Q: What surface does this 90-residue minibinder cover on its target, a DUF3127 domain-containing protein from Lachnospiraceae?

Target: MEIVGKNYTTKKNGERVSTLQVLQPYEEYYNSADGSRGCVGMRTEAIYVGSYDISDLEIGMEIEIYYDKAVSTAKGTFQTVKKIIVL

Starting binder: MKQIEVRGFTVVYSDKYDEKLVRRVMRSALDNYGSNLLKSVFEFEMDGNRVTLSARFRHRGRLYMQIYNFLVDDGEIYPGEPRIVRVPEN

Predicted structure:
Amino acid sequence: MEIVGKNYTTKKNGERVSTLQVLQPYEEYYNSADGSRGCVGMRTEAIYVGSYDISDLEIGMEIEIYYDKAVSTAKGTFQTVKKIIVL
Amino acid sequence: MKQIEVRGFTVVYSDKYDEKLVRRVMRSALDNYGSNLLKSVFEFEMDGNRVTLSARFRHRGRLYMQIYNFLVDDGEIYPGEPRIVRVPEN
Repeated sequence: MEIVGKNYTTKKNGERVSTLQVLQPYEEYYNSADGSRGCVGMRTEAIYVGSYDISDLEIGMEIEIYYDKAVSTAKGTFQTVKKIIVL
Repeated sequence: MKQIEVRGFTVVYSDKYDEKLVRRVMRSALDNYGSNLLKSVFEFEMDGNRVTLSARFRHRGRLYMQIYNFLVDDGEIYPGEPRIVRVPEN
């Protein structure tokens, strides 16, 4: 996936949390059989990376994101970013 | 090529890979994706500490590949983003 944006906010406790905006190809597999629904090209995605340090990540870098184990709660399943690899 | 079975799923891998690692990665895939995994034969490949489990399947007459990526770091296994890609047939 390619980085096309990054933004951050600072929480009440002073912790900085960040989001990456990335481009990924659409997956043709999910197009409808009758052609009534489809996709082409690239999709954008906002990926919450929390307090992961993104200071060395720049626009145009190609990356892979790996997650920690999923944590199941009453409100749903959550996974935090464990490592981002620059290709 | 060797093969193993993990919780009813078959995984094929090159002799150069450690079976214990292959088994752990497949178990991690089952733990993270559960019953949503395709009942298919998975192929294990590794490039450095980056692991791929892939399986081919047909859907509406077209060939696809389900791809699961993992990072092996300091004895731990971290899942990446799953993908489904169309496989050219010629």

A: It covers two patches of the target: the strands carrying E64, Y66, Y67, K82 and K83, and a short helix and loop around E28, Y29 and A33. All structures and binding outcomes here are computed, not measured. Each candidate is compared with the template, the best design so far, initially the starting binder.

Q: Do the binder edits N32->P and Y78->Q help or hurt?

A: They hurt predicted binding, leaving no reliable pose, and are dropped. Binder N32, in the first helix, only grazes target A70 and Q79, while strand residue Y78 rests against target Y67, D68 and K82. Proline may distort the helix, or glutamine may pack poorly.

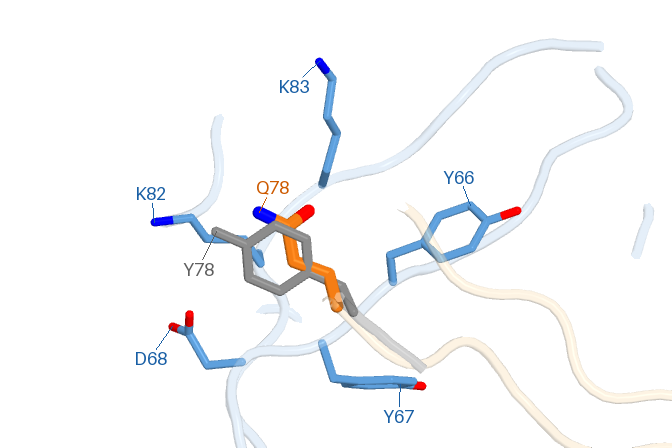
Y78->Q near target Y67, D68 and K82, with the old side chain gray, the new one orange and target residues blue. Dashes in these pictures mark polar contacts in a single prediction; the text counts only contacts that most of the models share.

Q: Do L71->F and Y78->W favour or disfavour binding?

A: The model disfavours them, and the template stays. Binder L71 lies against target Y66 and K83 from the strand beside Y78. Enlarging both may crowd this patch, though the pose is too uncertain to tell.

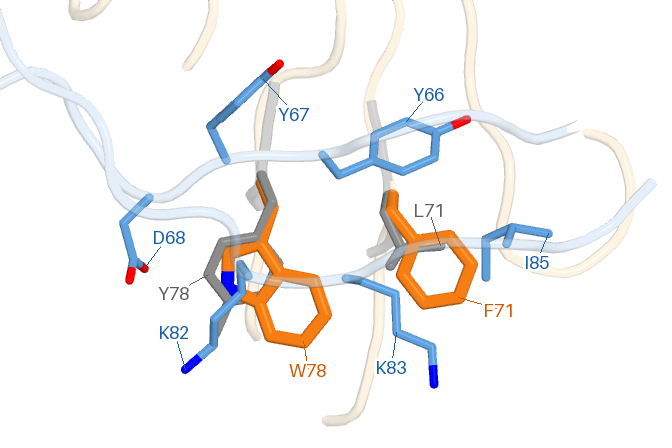
L71->F and Y78->W near target Y66, Y67, K82 and K83.

Q: How would you categorise R50->F with R86->N?

A: Affinity-reducing in the prediction, so neither is kept. Binder strand residues R50 and R86 form salt bridges with target E64 and E28, respectively. Both charges go, which may be why no dependable pose emerges.

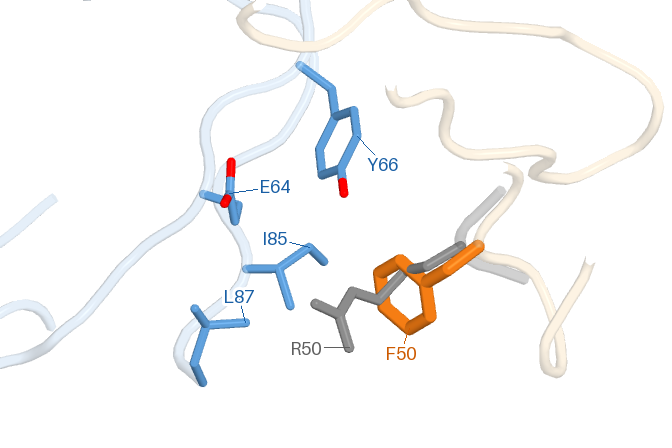
R50->F near target E64 and Y66.

Q: Do F57->E and R86->K weaken binding or strengthen it?

A: They are predicted to weaken it greatly, with no settled pose, and are discarded. Lysine preserves the charge facing target E28, but glutamate replaces a ring lying against target Y29 with an acid near E27 and E28. Repulsion is plausible, though neither edit is isolated.

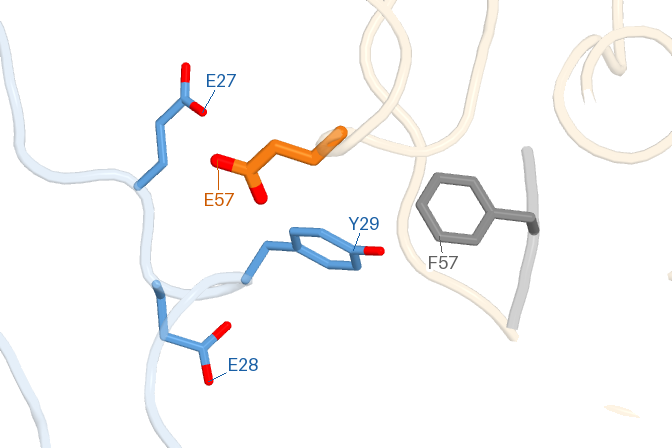
F57->E near target E27, E28 and Y29, overlaid on the template's pose.

Q: How does binding shift, if at all, with P79->Y?

A: Predicted binding shifts upward, making this the template. This binder strand position keeps its backbone hydrogen bond with target Y67, and the ring adds packing against target D68 and K69, a likely source of the gain. Binder N32 also gains a hydrogen bond to the backbone of target A70.

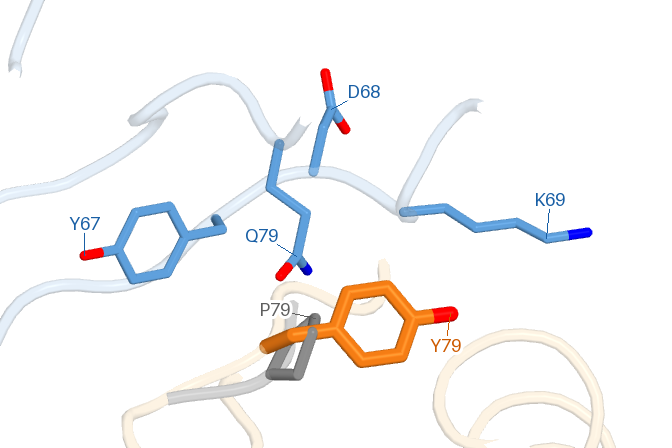
P79->Y near target Y67, D68 and K69.

Q: What would you expect from R50->Y?

A: Expect weaker binding, so arginine stays. Tyrosine packs against target Y66 but gives up the salt bridge with target E64, and binder L71 loses touch with target I85. The charge pair seems worth more than the ring contact.

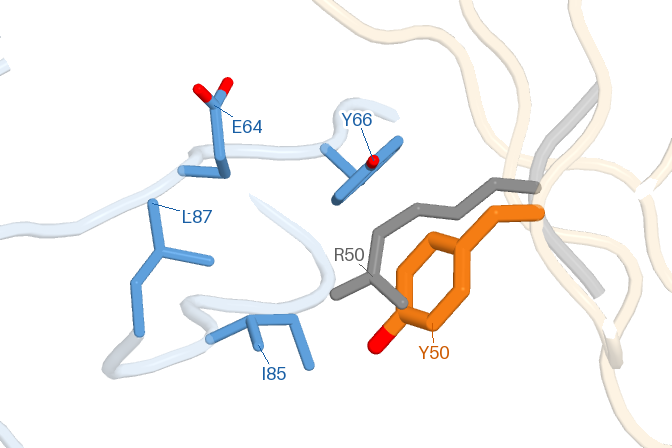
R50->Y near target E64, Y66 and I85.

Q: Does Y64->F help or hurt?

A: Neither, in the model, so the template stands. On this binder strand, phenylalanine still packs against target Y29 but lacks the hydroxyl that bonded to target E28. That hydrogen bond appears dispensable.

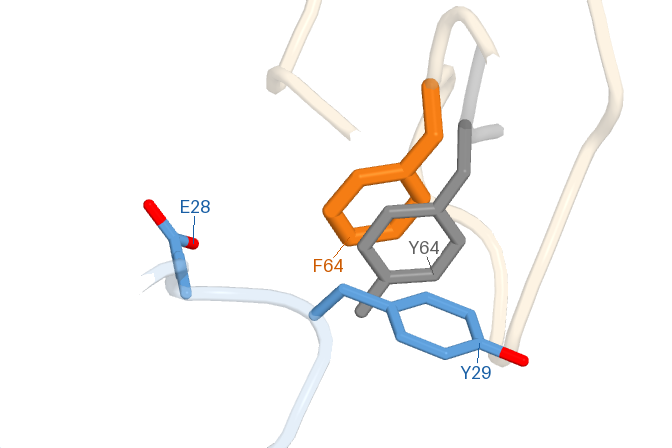
Y64->F near target E28 and Y29.

Q: Do F57->Y and R83->K favour or disfavour binding?

A: They are predicted to do neither and are not adopted. Binder residue 83 only brushes target E27 either way. Binder residues 57 and 59 lose contact with target Y29, and R62 and Y64 lose their bonds to target E28. The contacts don't explain why this costs so little.

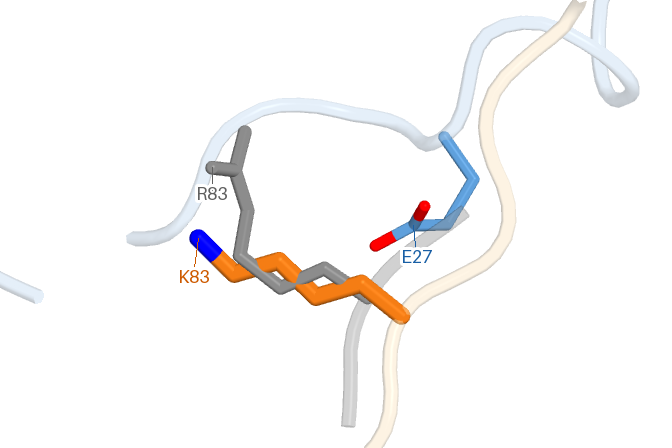
R83->K near target E27.

Q: Which category fits D31->L?

A: Affinity-neutral, as modelled, so the template is unchanged. Aspartate and leucine alike hardly reach target K69 from the binder's first helix, so the charge probably matters little.

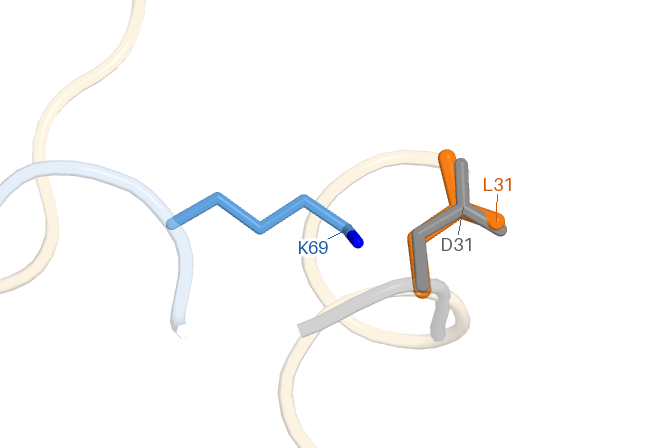
D31->L near target K69.

Q: Do G80->V and E81->F strengthen binding or weaken it?

A: Predicted binding weakens sharply, no credible pose remains, and both are dropped. In this binder loop, G80 skims target I65 and Y66, while E81 sits near the like charge of target E45. Removing that acid might seem helpful, but valine may not fit where glycine does, or phenylalanine may be too bulky.

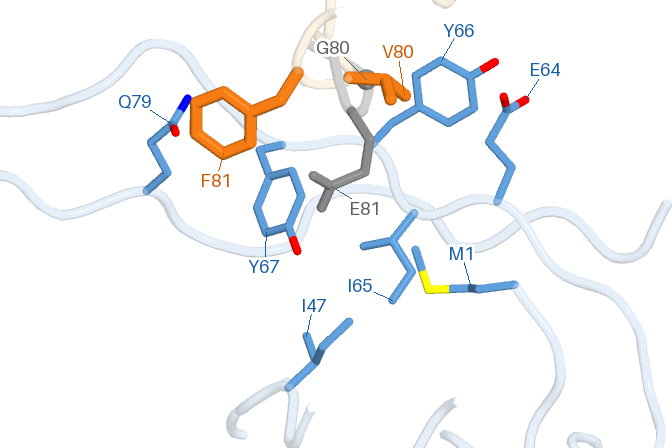
G80->V and E81->F near target I65, Y66 and Y67.

Q: How does binding shift with R50->H and H59->Y?

A: Far downward in the prediction, so the template holds. Histidine is short and mostly neutral, a poor substitute in the salt bridge with target E64. Tyrosine also enlarges a binder strand residue that rests on target Y29. With no trustworthy pose, either could be responsible.

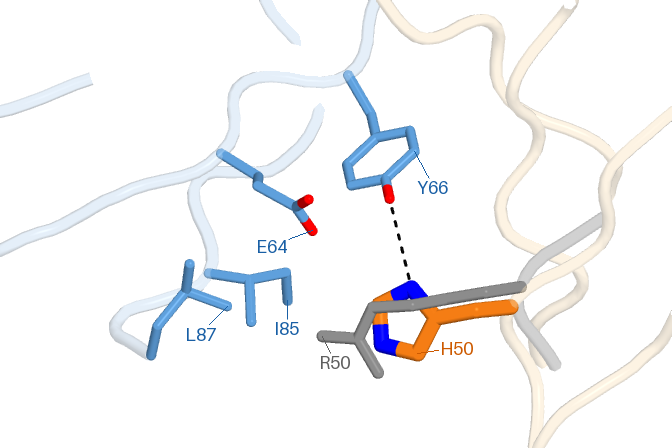
R50->H near target E64 and Y66.

Q: What would you expect from D31->E?

A: Expect roughly unchanged binding, and no new template. The longer acid packs against target K69 without forming a salt bridge, while binder Y64 loses its hydrogen bond to target E28.

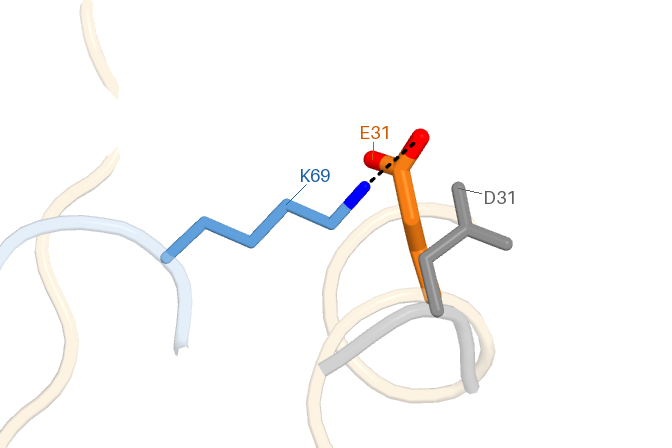
D31->E near target K69.

Q: Do L71->Y and Y79->F help or hurt?

A: Neither, by prediction, and they are set aside. Binder residue 71 still lies against target Y66, K83 and I85, although binder D73 loses its salt bridge with that lysine. Phenylalanine keeps tyrosine's contacts with target Y67, D68 and K69, suggesting that the hydroxyl at 79 is optional.

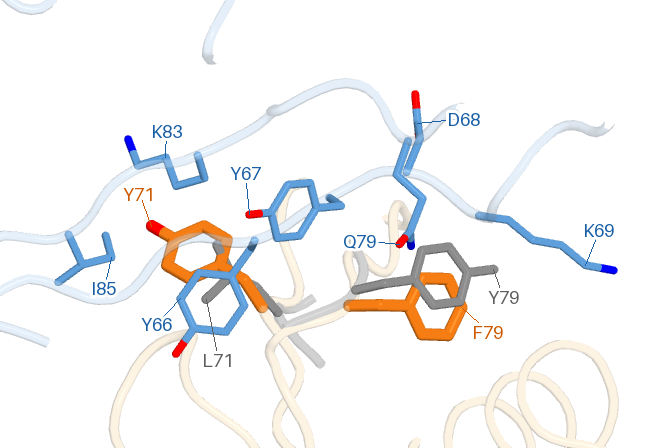
L71->Y and Y79->F near target Y66, D68, K69 and I85.

Q: Do A29->L and Y79->P favour or disfavour binding?

A: They disfavour predicted binding and are not kept. Binder helix residue 29 makes no lasting target contact in either form. Proline retains the backbone bond with target Y67 but loses the packing on D68 and K69. That reverses the earlier gain and is the likelier cause.

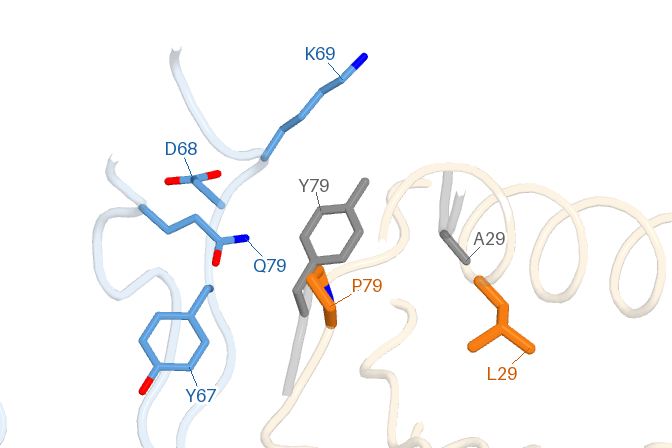
A29->L and Y79->P, with target Y67, D68 and K69.

Q: How would you categorise Y64->F with Y78->L?

A: Affinity-enhancing in the model, and both enter the template. Binder F64 again keeps its contact with target Y29. Leucine at 78 still touches target Y67 and K82 but trades K83 for Y66. Since Y64->F alone was neutral, the leucine probably brings the gain, perhaps by fitting more snugly.

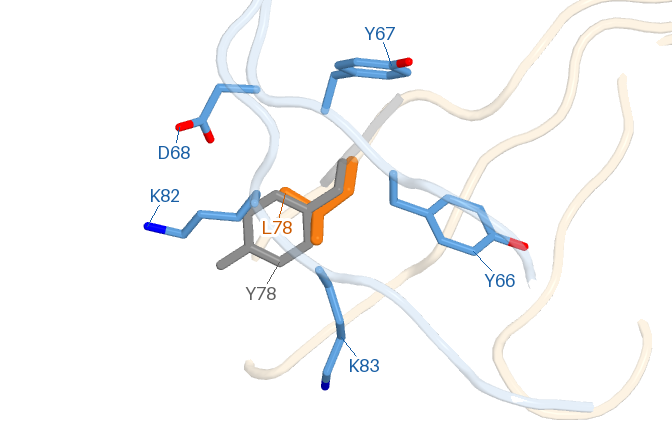
Y78->L near target Y66, Y67, K82 and K83.

Q: Do H59->M and R60->E weaken binding or strengthen it?

A: They weaken predicted binding severely, leaving the pose unresolved, so the template stays. Binder H59 packs against target Y29, and loop residue R60 touches target A33 close to the like charge of R37. Glutamate should suit that neighbour, so losing the histidine ring is the more natural suspect.

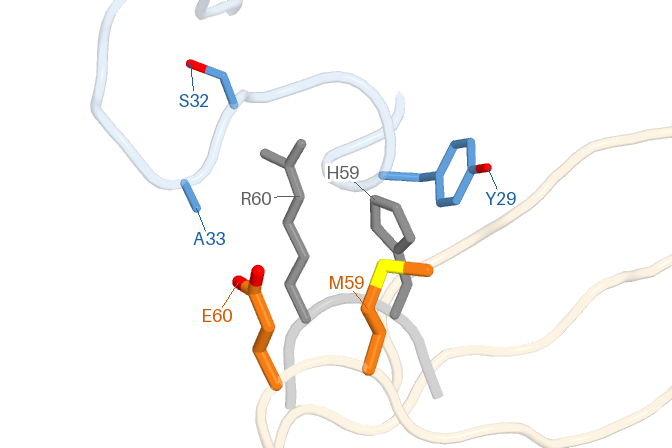
H59->M and R60->E near target Y29, S32 and A33, overlaid on the template's pose.

Q: How does binding shift with L78->F?

A: Downward, as computed, so leucine stays. Phenylalanine touches target Y67, K82 and K83, as tyrosine did, and loses Y66. This supports the idea that a compact, branched side chain fits better than a ring.

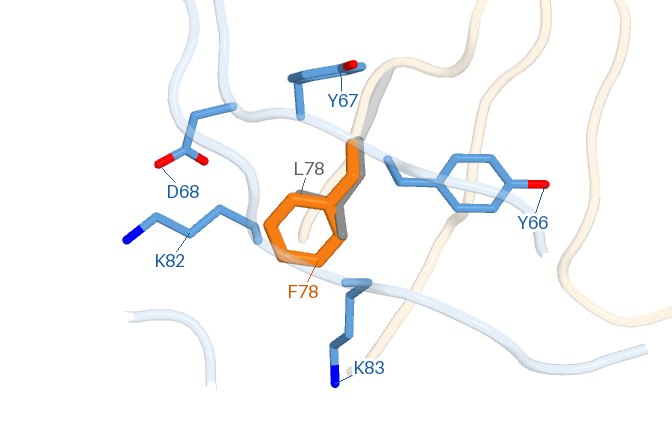
L78->F near target Y66, Y67, K82 and K83.

Q: What would you expect from R60->E with E81->Q?

A: Expect stronger binding, and both join the template. Binder E60 forms a salt bridge with target R37, packs against S32 and A33, and hydrogen-bonds to the A33 backbone. Binder Q81 sheds the charge near target E45 and hydrogen-bonds to target Q24 instead of Y67. Each relieves a likely repulsion, so the credit can't be divided. The result also points toward H59->M as the earlier problem.

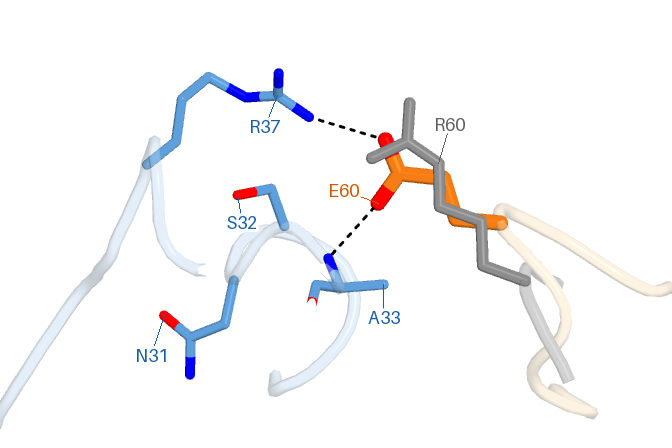
R60->E near target S32, A33 and R37.

Q: Which design is best overall?

A: That last candidate, carrying R60->E, Y64->F, Y78->L, P79->Y and E81->Q. It is predicted to bind far better than the start, with a confidently modelled interface.

Final binder: MKQIEVRGFTVVYSDKYDEKLVRRVMRSALDNYGSNLLKSVFEFEMDGNRVTLSARFRHEGRLFMQIYNFLVDDGEILYGQPRIVRVPEN

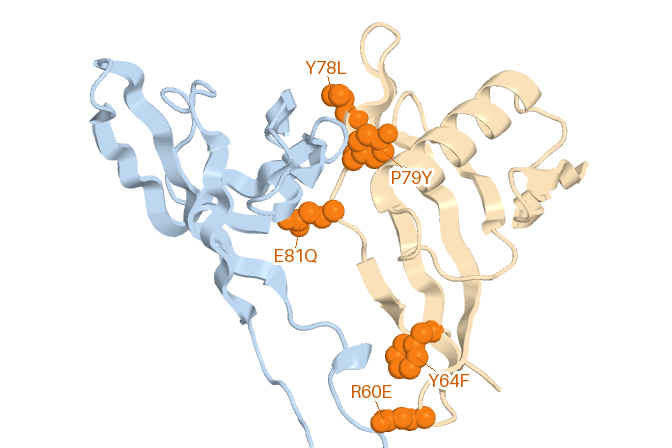
The final complex, with the target pale blue, the binder pale orange and the changed side chains as orange spheres.

Q: What does this target want from a binder?

A: Along the target's strands, the predictions favour an aromatic ring at binder 79 against target D68 and K69, with a backbone bond to Y67. They favour leucine at binder 78 against target Y66 and K82, and arginine at 50 opposite target E64. Around target Y29, the best design keeps binder F57, H59, F64 and I84, with R86 pairing with target E28. Glutamate at binder 60, facing target R37, and neutral glutamine at 81, near target E45, are favoured as a pair.

The predictions argue against proline at binder 79 and rings at 78 or 50. On the weaker evidence of paired edits, they also discourage an acid at 57, replacing H59, and adding bulk at 80 and 81.